# Reading nanobody mutations against a Veillonella PTS EIIA domain

Target, a PTS EIIA type-2 domain-containing protein from Veillonella: MKITDLLKPQSILLNASPTNKADAIYTLGDLMDKGGNLSDKAEYLEAVFAREESGSTGLGDGIATPHAKSAGVKEAGLAAMVVPNGVDFEALDGQPSRLFFMIAAPEGAAIM

Starting nanobody (VHH): EVQLVESGGGLVQAGGSLRLSCVASGIDLSNNLMAWYRQPPGNERDWVATILRKTTFSADSVKGRFTVSRDNAKNTLYLQMNSLEPEDTATYYCWDQNNKIWGQGTLVTVSS

The predicted pose of the binder on its target:
């Protein structure tokens, strides 16, 4: 599997303006769905929100990696989003997040 | 035809509790991404909490004090607000992410 099979052009947004953490996750979910990777978008997003509630995926230095394994994912995939002005993603270093990679995996996948 | 109508706002003393309701008509909210936002006087609208199916996600500022829930039989979204502080004073809005619809808002005033 090539990286270009995981991150499709329709799942990339280079100039996004989400206004809060939940909006950022919503926007990435829509991008993921455009890639055709989801069989149930609501089920996948529910898993992402649940994972994020247990601890922020804002890694610091402006980078965040929201992710989940879910039965709502039919094929592993990536979505990418650039937020030039930053959005508060509750990163551990307290800095706004600007570069987002969302990762979706089917249940039982080894890549998460 | 599609409406979200909030109720339950009012004047409450600091430390008190309120339960807000948002009744949906013209749509079935049971599988939608539903949220509460609030707009403090003279400020922008801030995200408060999100529910998708049974998973909830809340802003750090209200975590542990506010609980979002849903009664699908009544097509109603709730926000239970405990340990209210004067800083919680705002107009509270119900939001349907799937349909991009706001309610009219309900005012909560927390006095010291």
């Amino acid at each position: 599997m090539k990286i270009t099979d995981l991150l499709k052009p329709q799942s990339i947004l280079l100039n996004a303006s989400p206004t809060n953490k939940a909006d950022a996750i919503y926007t990435l979910g829509d991008l993921m769905d455009k890639g055709g990777n989801l069989s149930d978008k609501a089920e996948y997003l529910e898993a992402v929100f649940a994972r994020e509630e247990s601890g922020s995926t804002g890694l610091g230095d402006g980078i965040a990696t929201p992710h989940a394994k879910s039965a709502g994912v039919k094929e592993a995939g990536l979505a990418a989003m650039v937020v030039p002005n930053g959005v508060d993603f509750e990163a551990l270093d307290g800095q706004p997040s600007r570069l987002f990679f969302m990762i979706a995996a089917p249940e039982g996948a080894a890549i998460m | 035809e599609v409406q979200l109508v909030e109720s339950g706002g009012g004047l409450v003393q600091a430390g008190g509790s309120l339960r807000l309701s948002c009744v949906a008509s013209g749509i079935d909210l049971s599988n939608n991404l539903m949220a509460w936002y609030r707009q403090p006087p003279g400020n922008e609208r801030d995200w408060v909490a999100t529910i998708l199916r049974k998973t909830t996600f809340s802003a750090d500022s209200v975590k542990g004090r506010f609980t979002v829930s849903r009664d699908n039989a009544k097509n109603t979204l709730y926000l239970q607000m405990n340990s209210l502080e004067p800083e919680d004073t705002a107009t509270y809005y119900c939001w349907d992410q799937n349909n991009k619809i706001w309610g009219q808002g309900t005012l909560v005033t927390v006095s010291s």

The site is largely helical, with aromatic Tyr26 and Phe49 among acidic residues such as Asp40, Glu43, Glu46 and Glu53. The starting binder meets it mainly through CDR2, helped by CDR1, CDR3 and the framework. Numbering is sequential along each chain rather than following an antibody scheme.

All structures and binding effects here are computed, and none has been tested experimentally. Each design is built on and compared with the template, the best design so far. Mutations always refer to the binder.

## Arg53Asn and Ser58Leu

Q: Should I prioritize Arg53Asn with Ser58Leu when choosing binders to make?

A: No, predicted binding falls sharply. In the template's CDR2, Arg53 forms a salt bridge with target Asp40 and lies against Glu43 and Glu46, while Ser58 only grazes target Glu53. The mutant has no reliable modeled placement. Losing a positive charge beside acids may matter, but the mutations cannot be separated.

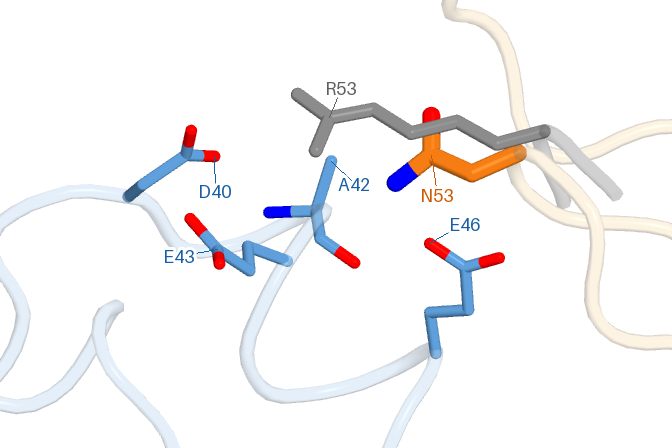
Arg53Asn overlaid on the template's pose near target Asp40, Glu43 and Glu46, with the old side chain gray, the new one orange and target residues blue. Here and below, any dashes link polar atoms that lie close in one sampled model; the discussion ignores those that don't recur across predictions.

## Asn31Val and Arg53Tyr

Q: Would you expect Asn31Val with Arg53Tyr to help the binder engage the target?

A: No, the pair should greatly hinder engagement. CDR1's Asn31 has only glancing contact with target Ala42, whereas replacing Arg53 gives up the charge that pairs with target Asp40. The binding geometry becomes uncertain, and either mutation could contribute.

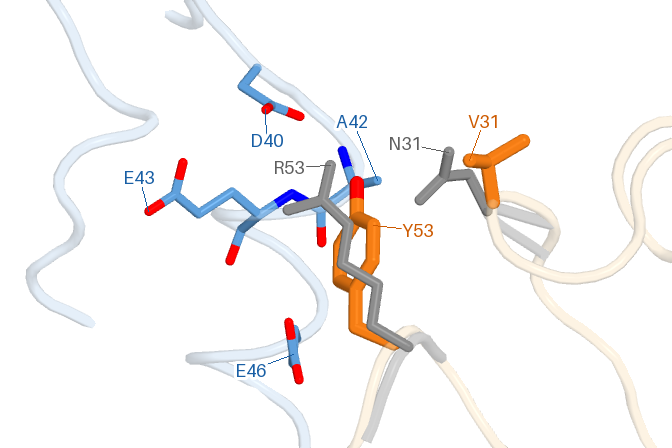
Asn31Val and Arg53Tyr overlaid on the template's pose near target Asp40, Ala42, Glu43 and Glu46.

## Leu52Met

Q: Is the effect of Leu52Met on affinity positive, negative, or null?

A: Negative, by prediction. CDR2's Leu52 rests on target Ala42, Leu45 and Glu46. Methionine is also hydrophobic, yet yields no dependable pose, so this patch may need a shape that a flexible chain supplies poorly.

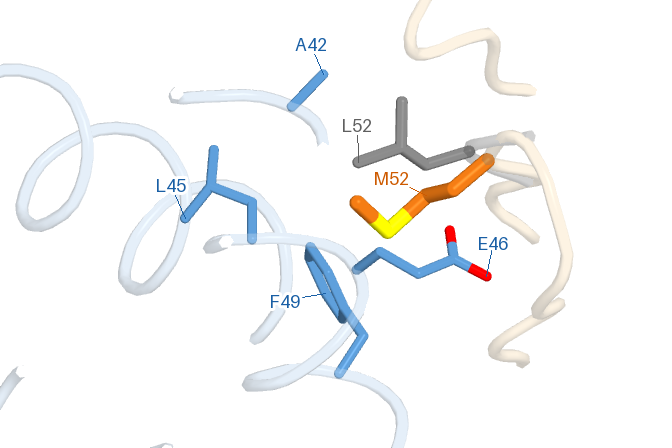
Leu52Met beside target Ala42, Leu45, Glu46 and Phe49.

## Leu52Phe

Q: Would you expect Leu52Phe to destabilize the complex?

A: No, the complex is predicted to be stabilized. Phe52 keeps leucine's contacts and also reaches target Phe49, suggesting that a rigid ring fills the patch better.

The interface shifts too. Binder Leu33 and Thr50 now meet target Ala22 in place of Trp47, and binder Tyr37 hydrogen-bonds to target Thr19. Binder Arg53 loses its bridge to target Asp40, and binder Lys54 its backbone bond to target Glu46. This design becomes the template.

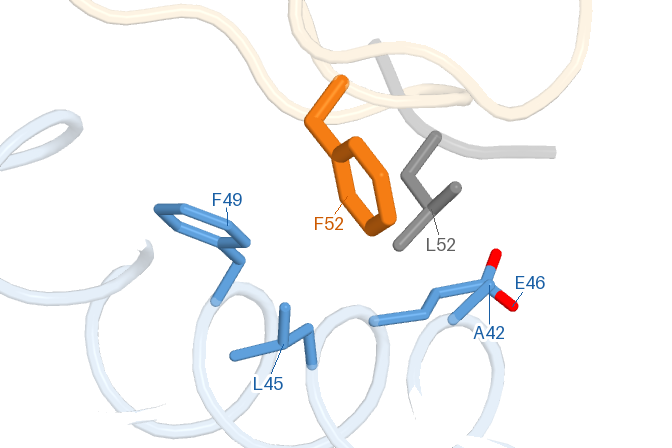
Leu52Phe beside target Ala42, Leu45, Glu46 and Phe49.

## Phe52Tyr

Q: Is Phe52Tyr neutral as far as binding goes?

A: No, it is predicted to be strongly detrimental. Phenylalanine nestles against target Ala42, Leu45, Glu46 and Phe49, but tyrosine leaves the docking unresolved. Its hydroxyl may lack room or a polar partner there.

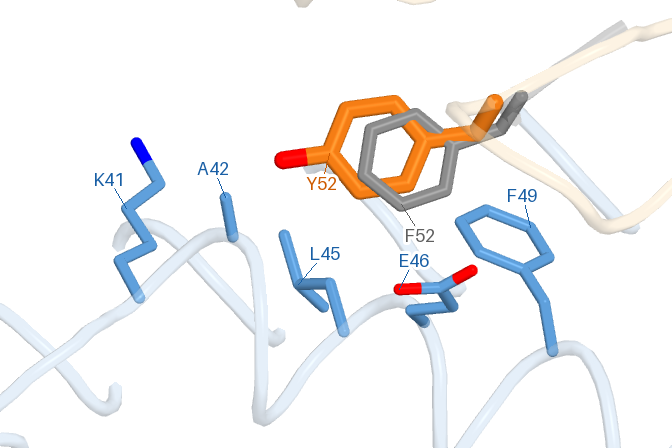
Phe52Tyr beside target Lys41, Ala42, Leu45, Glu46 and Phe49.

## Phe57Trp

Q: Should I prioritize Phe57Trp?

A: No, predicted binding drops steeply. CDR2's Phe57 lies against target Lys21, Ala22 and Phe49, and tryptophan loses Lys21. Binder Leu33 also leaves target Ala22, and binder Thr55 leaves target Phe49, so the larger ring may be displacing its neighbors.

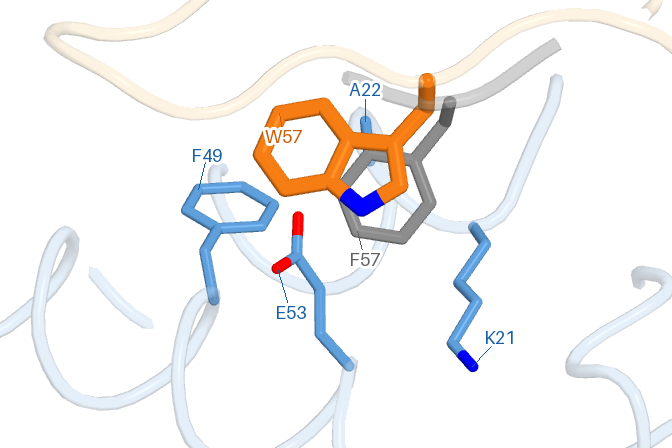
Phe57Trp beside target Lys21, Ala22, Phe49 and Glu53.

## Arg53Asn and Thr55Ala

Q: Would you expect Arg53Asn with Thr55Ala to help engagement?

A: No, it is expected to hinder engagement severely. In this template, binder Arg53 forms a salt bridge with target Glu46, and CDR2's Thr55 touches target Phe49 and Glu53. Both side chains shrink and no convincing pose remains, though their shares of the loss are unknown.

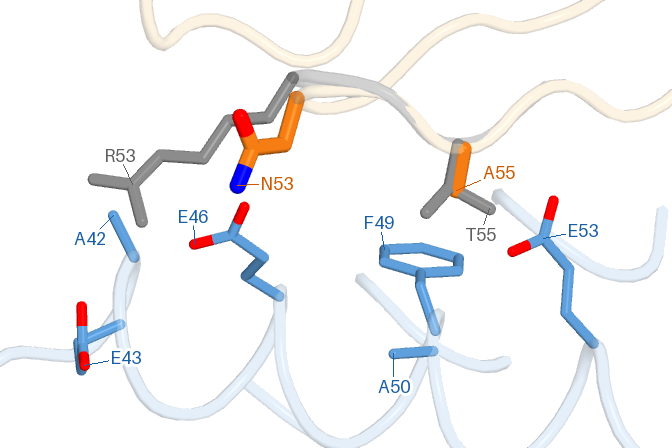
Arg53Asn and Thr55Ala overlaid on the template's pose near target Glu43, Glu46, Phe49 and Glu53.

## Gln97Lys and Asn98Glu

Q: Is the effect of Gln97Lys with Asn98Glu on affinity positive, negative, or null?

A: The predicted effect is positive. In CDR3, Lys97 replaces glutamine's hydrogen bond to target Asp23 with a salt bridge, stays against Tyr26 and adds a hydrogen bond to Thr27. Binder Glu98 keeps asparagine's hydrogen bond to target Tyr26 and pairs with Lys41, although it sits near the like-charged Asp30. Charge matching plausibly explains the gain, which belongs to the pair. Both mutations enter the template.

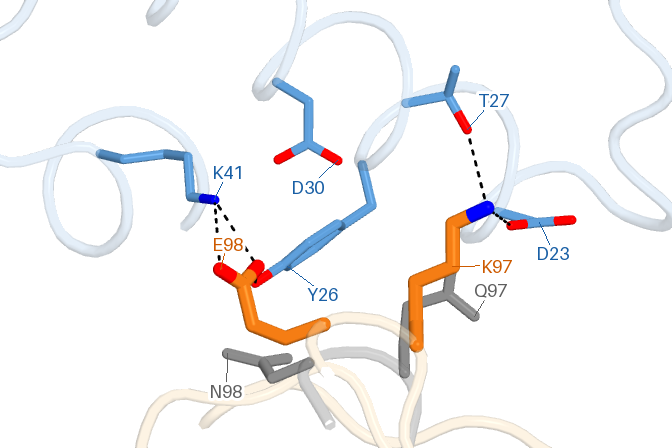
Gln97Lys and Asn98Glu beside target Asp23, Tyr26, Thr27, Asp30 and Lys41.

## Phe57Gln

Q: Would you expect Phe57Gln to destabilize the complex?

A: Yes, considerable destabilization is predicted. Glutamine hydrogen-bonds to the backbone of target Ala22 but gives up the ring's packing against Lys21, Ala22 and Phe49. The polar bond seems a poor substitute for that hydrophobic cover.

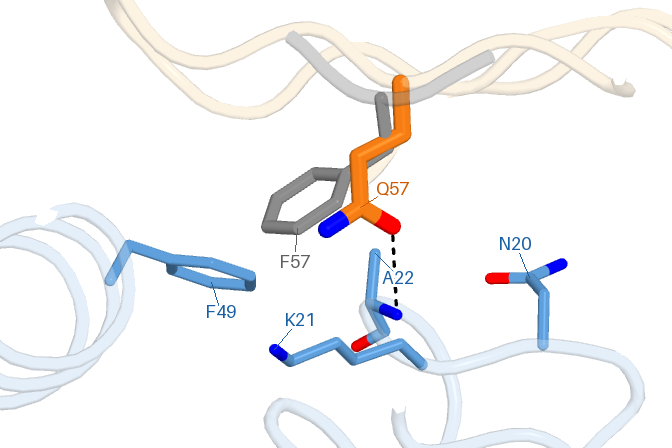
Phe57Gln beside target Asn20, Lys21, Ala22 and Phe49.

## Phe52Ile and Phe57Arg

Q: Is Phe52Ile with Phe57Arg neutral for binding?

A: No, it is highly detrimental in the prediction. Both binder rings contact target Phe49, and Phe52 now also reaches target Tyr26. With a branched chain and a charged one in their places, the binder finds no credible position. Lost aromatic packing at either site could be responsible.

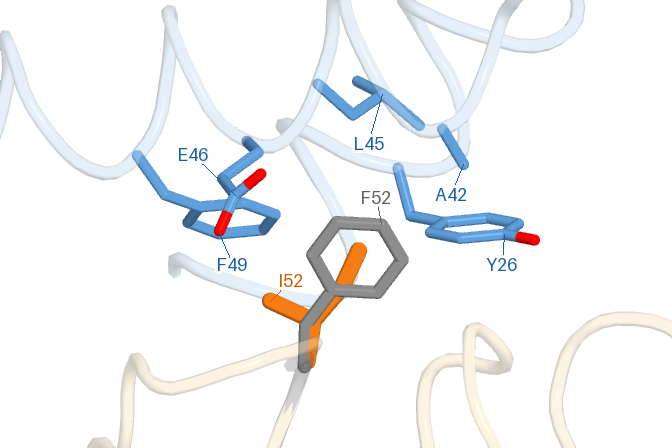
Phe52Ile overlaid on the template's pose near target Tyr26, Ala42, Leu45, Glu46 and Phe49.

## Arg53Leu

Q: Should I prioritize Arg53Leu?

A: No, computed binding falls. Arginine here forms salt bridges with target Glu43 and Glu46 and touches Ala42. Leucine retains only packing on Glu46, which binder Phe52 stops touching. This lone mutation suggests that arginine's charge and reach both suit the acidic patch.

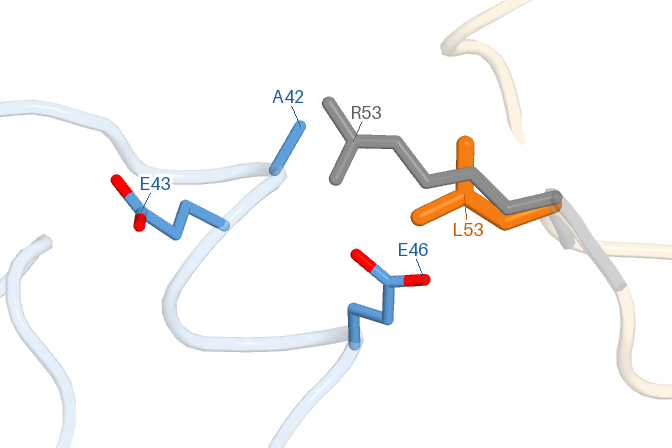
Arg53Leu beside target Ala42, Glu43 and Glu46.

## Thr55His

Q: Would you expect Thr55His to help engagement?

A: Yes, it is expected to help. Threonine touches target Phe49 and hydrogen-bonds to target Glu53. Histidine keeps both interactions, adds a hydrogen bond to target Glu46 and packs against Glu46 and Ala50. Its two ring nitrogens seem well placed to span the acids.

Binder Arg53 loses its bridge to target Glu46 and binder Phe57 leaves target Lys21, but the design still becomes the template.

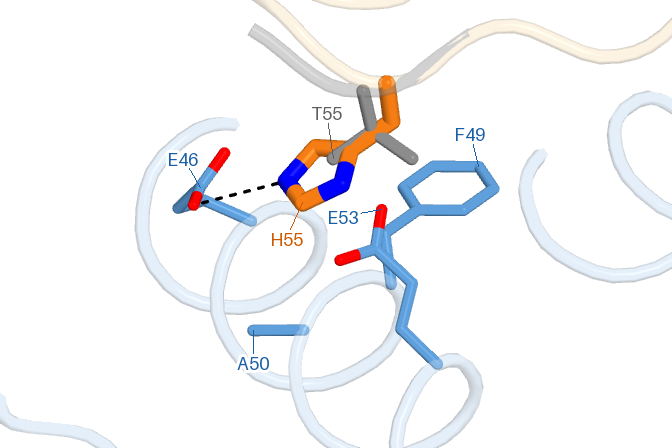
Thr55His beside target Glu46, Phe49, Ala50 and Glu53.

## Thr50Arg and Phe52Met

Q: Is the effect of Thr50Arg with Phe52Met on affinity positive, negative, or null?

A: Strongly negative, as modeled. CDR2's small Thr50 sits against target Ala22, while binder Phe52 covers the patch around target Leu45 and Phe49. The mutant's placement is unreliable. Methionine fared poorly at 52 earlier and arginine may crowd Ala22, but neither is isolated here.

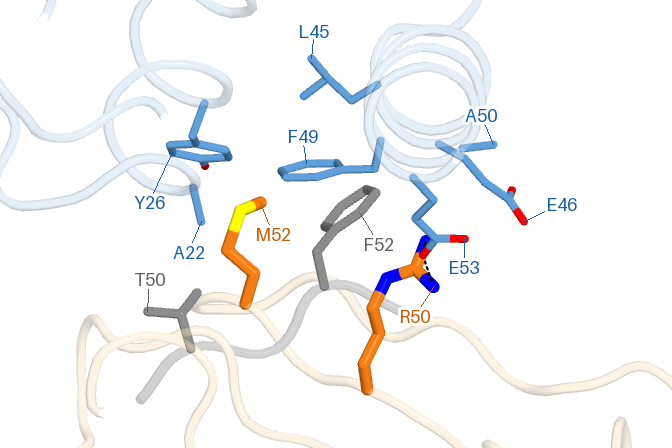
Thr50Arg and Phe52Met beside target Ala22, Tyr26, Leu45, Glu46 and Phe49.

## Arg53Glu

Q: Would you expect Arg53Glu to destabilize the complex?

A: Yes, a large loss of stability is predicted. Arginine pairs with target Glu43 and lies against Ala42 and Glu46, whereas glutamate gives no trustworthy pose. Repulsion from those acids is the likely reason, and would explain why leucine was less damaging.

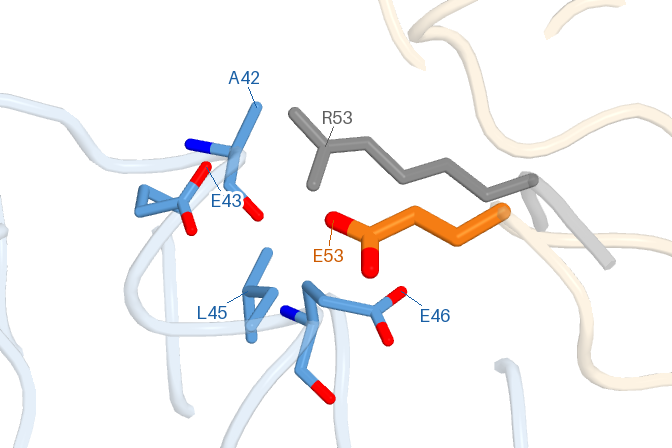
Arg53Glu overlaid on the template's pose near target Ala42, Glu43, Leu45 and Glu46.

## Arg53Tyr and His55Trp

Q: Is Arg53Tyr with His55Trp neutral for binding?

A: No, it is predicted to be detrimental. Binder Tyr53 touches target Glu46 but loses Ala42 and the Glu43 salt bridge. Binder Trp55 preserves histidine's packing and its hydrogen bond to target Glu53, but not the bond to Glu46. Binder Asn31 and Phe52 also leave target Ala42, and binder Thr50 leaves target Ala22. Either larger ring could be unsettling the fit.

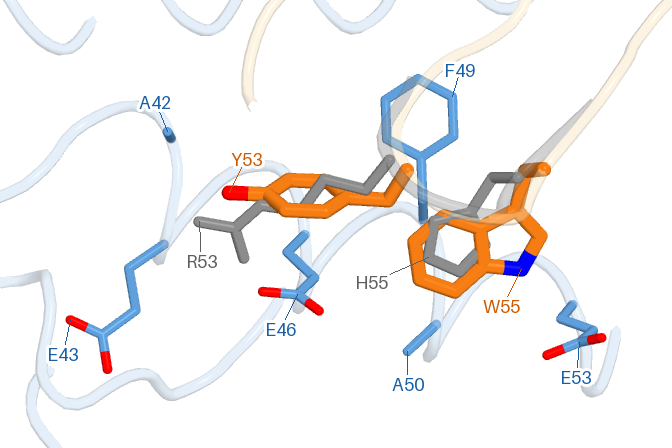
Arg53Tyr and His55Trp beside target Ala42, Glu43, Glu46, Phe49 and Glu53.

## Phe52Leu and Lys97Glu

Q: Should I prioritize Phe52Leu with Lys97Glu?

A: No, predicted binding falls a long way. Leu52 holds target Leu45 and Phe49 but loses Tyr26, Ala42 and Glu46. Binder Glu97 faces target Asp23 with a like charge, forfeiting that salt bridge and the Thr27 hydrogen bond. Elsewhere, binder Arg53 switches from target Glu43 to Glu46, among other rearrangements. Reduced packing and repulsion may both contribute.

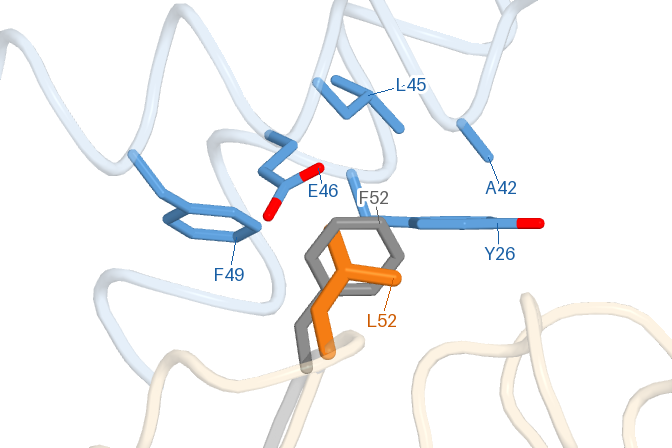
Phe52Leu beside target Tyr26, Ala42, Leu45, Glu46 and Phe49.

## His55Tyr and Phe57Leu

Q: Would you expect His55Tyr with Phe57Leu to help engagement?

A: No, it should hinder engagement. Tyr55 touches target Phe49 and Glu53 without histidine's hydrogen bonds, while Leu57 trades target Ala22 and Phe49 for Asn20. Binder Arg53 regains its bridge to target Glu46, apparently too little to offset the combined losses.

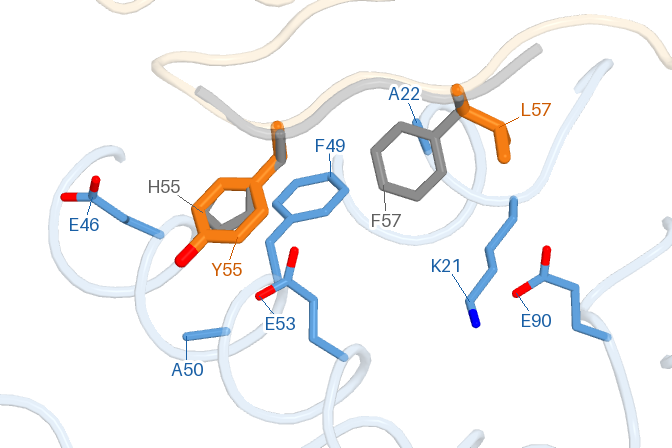
His55Tyr and Phe57Leu beside target Ala22, Glu46, Phe49, Ala50 and Glu53.

## Thr50His

Q: Is the effect of Thr50His on affinity positive, negative, or null?

A: Negative, according to the prediction. Histidine keeps threonine's contact with target Ala22 and adds a hydrogen bond to Asn20, while binder Trp47 gains contact with target Thr19. These contacts do not explain the decline.

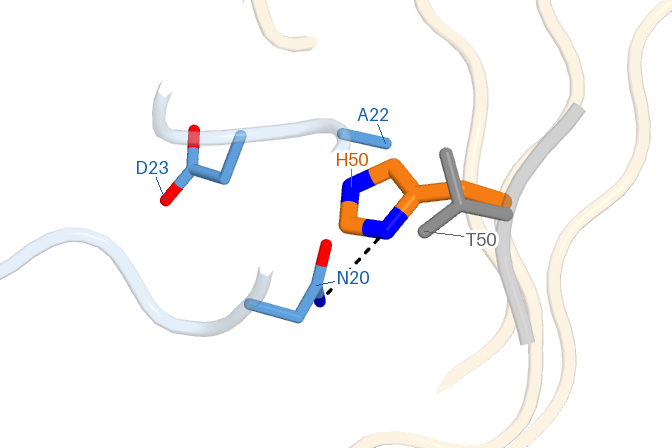
Thr50His beside target Asn20, Ala22 and Asp23.

## His55Ile

Q: Would you expect His55Ile to destabilize the complex?

A: Yes, it is expected to be much less stable. Isoleucine touches target Phe49 and Glu53 but loses the packing on Glu46 and Ala50, and its side chain cannot hydrogen-bond to either acid. Binder Arg53 recovers its bridge to target Glu46 without rescuing the design. This position seems to need polar groups as well as bulk.

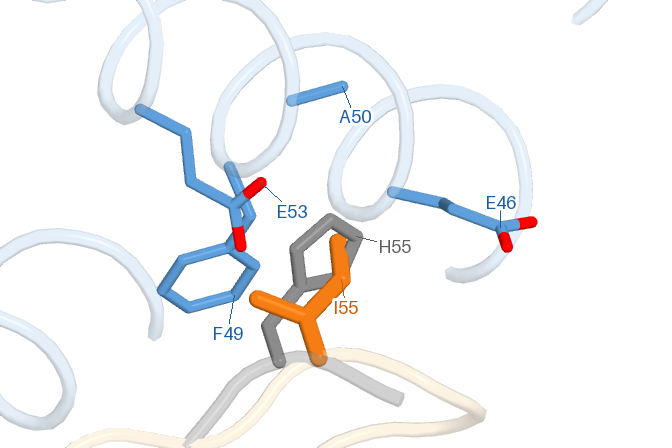
His55Ile beside target Glu46, Phe49, Ala50 and Glu53.

## What this target wants

The best design carries Leu52Phe, Thr55His, Gln97Lys and Asn98Glu. It has a confidently modeled interface and far better predicted binding than the starting nanobody.

Final sequence: EVQLVESGGGLVQAGGSLRLSCVASGIDLSNNLMAWYRQPPGNERDWVATIFRKHTFSADSVKGRFTVSRDNAKNTLYLQMNSLEPEDTATYYCWDKENKIWGQGTLVTVSS

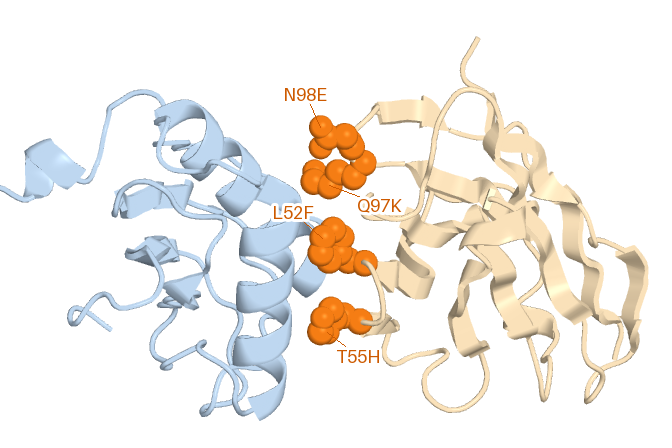
The final complex, with the target pale blue, the binder pale orange and side chains that differ from the start as orange spheres.

The predictions favor a hydrophobic center bordered by matched polar groups. Phenylalanines at binder positions 52 and 57 both meet target Phe49, with the first also covering Tyr26 and Leu45 and the second Ala22. Binder Arg53 supplies a positive charge beside target Glu43, and binder His55 links target Glu46 and Glu53. In CDR3, Lys97 and Glu98 are favored as a pair, facing target Asp23 and Lys41 respectively. Binder Leu33, Tyr37, Trp47 and a small Thr50 support the region around target Thr19, Asn20 and Ala22.

The predictions argue against methionine or tyrosine at binder position 52, tryptophan or glutamine at 57, histidine at 50 and isoleucine at 55. They also disfavor removing, and especially reversing, the positive charge at 53. An extra hydrogen bond is no guarantee of improvement: the favored mutations add interactions while keeping the packing their positions already provide.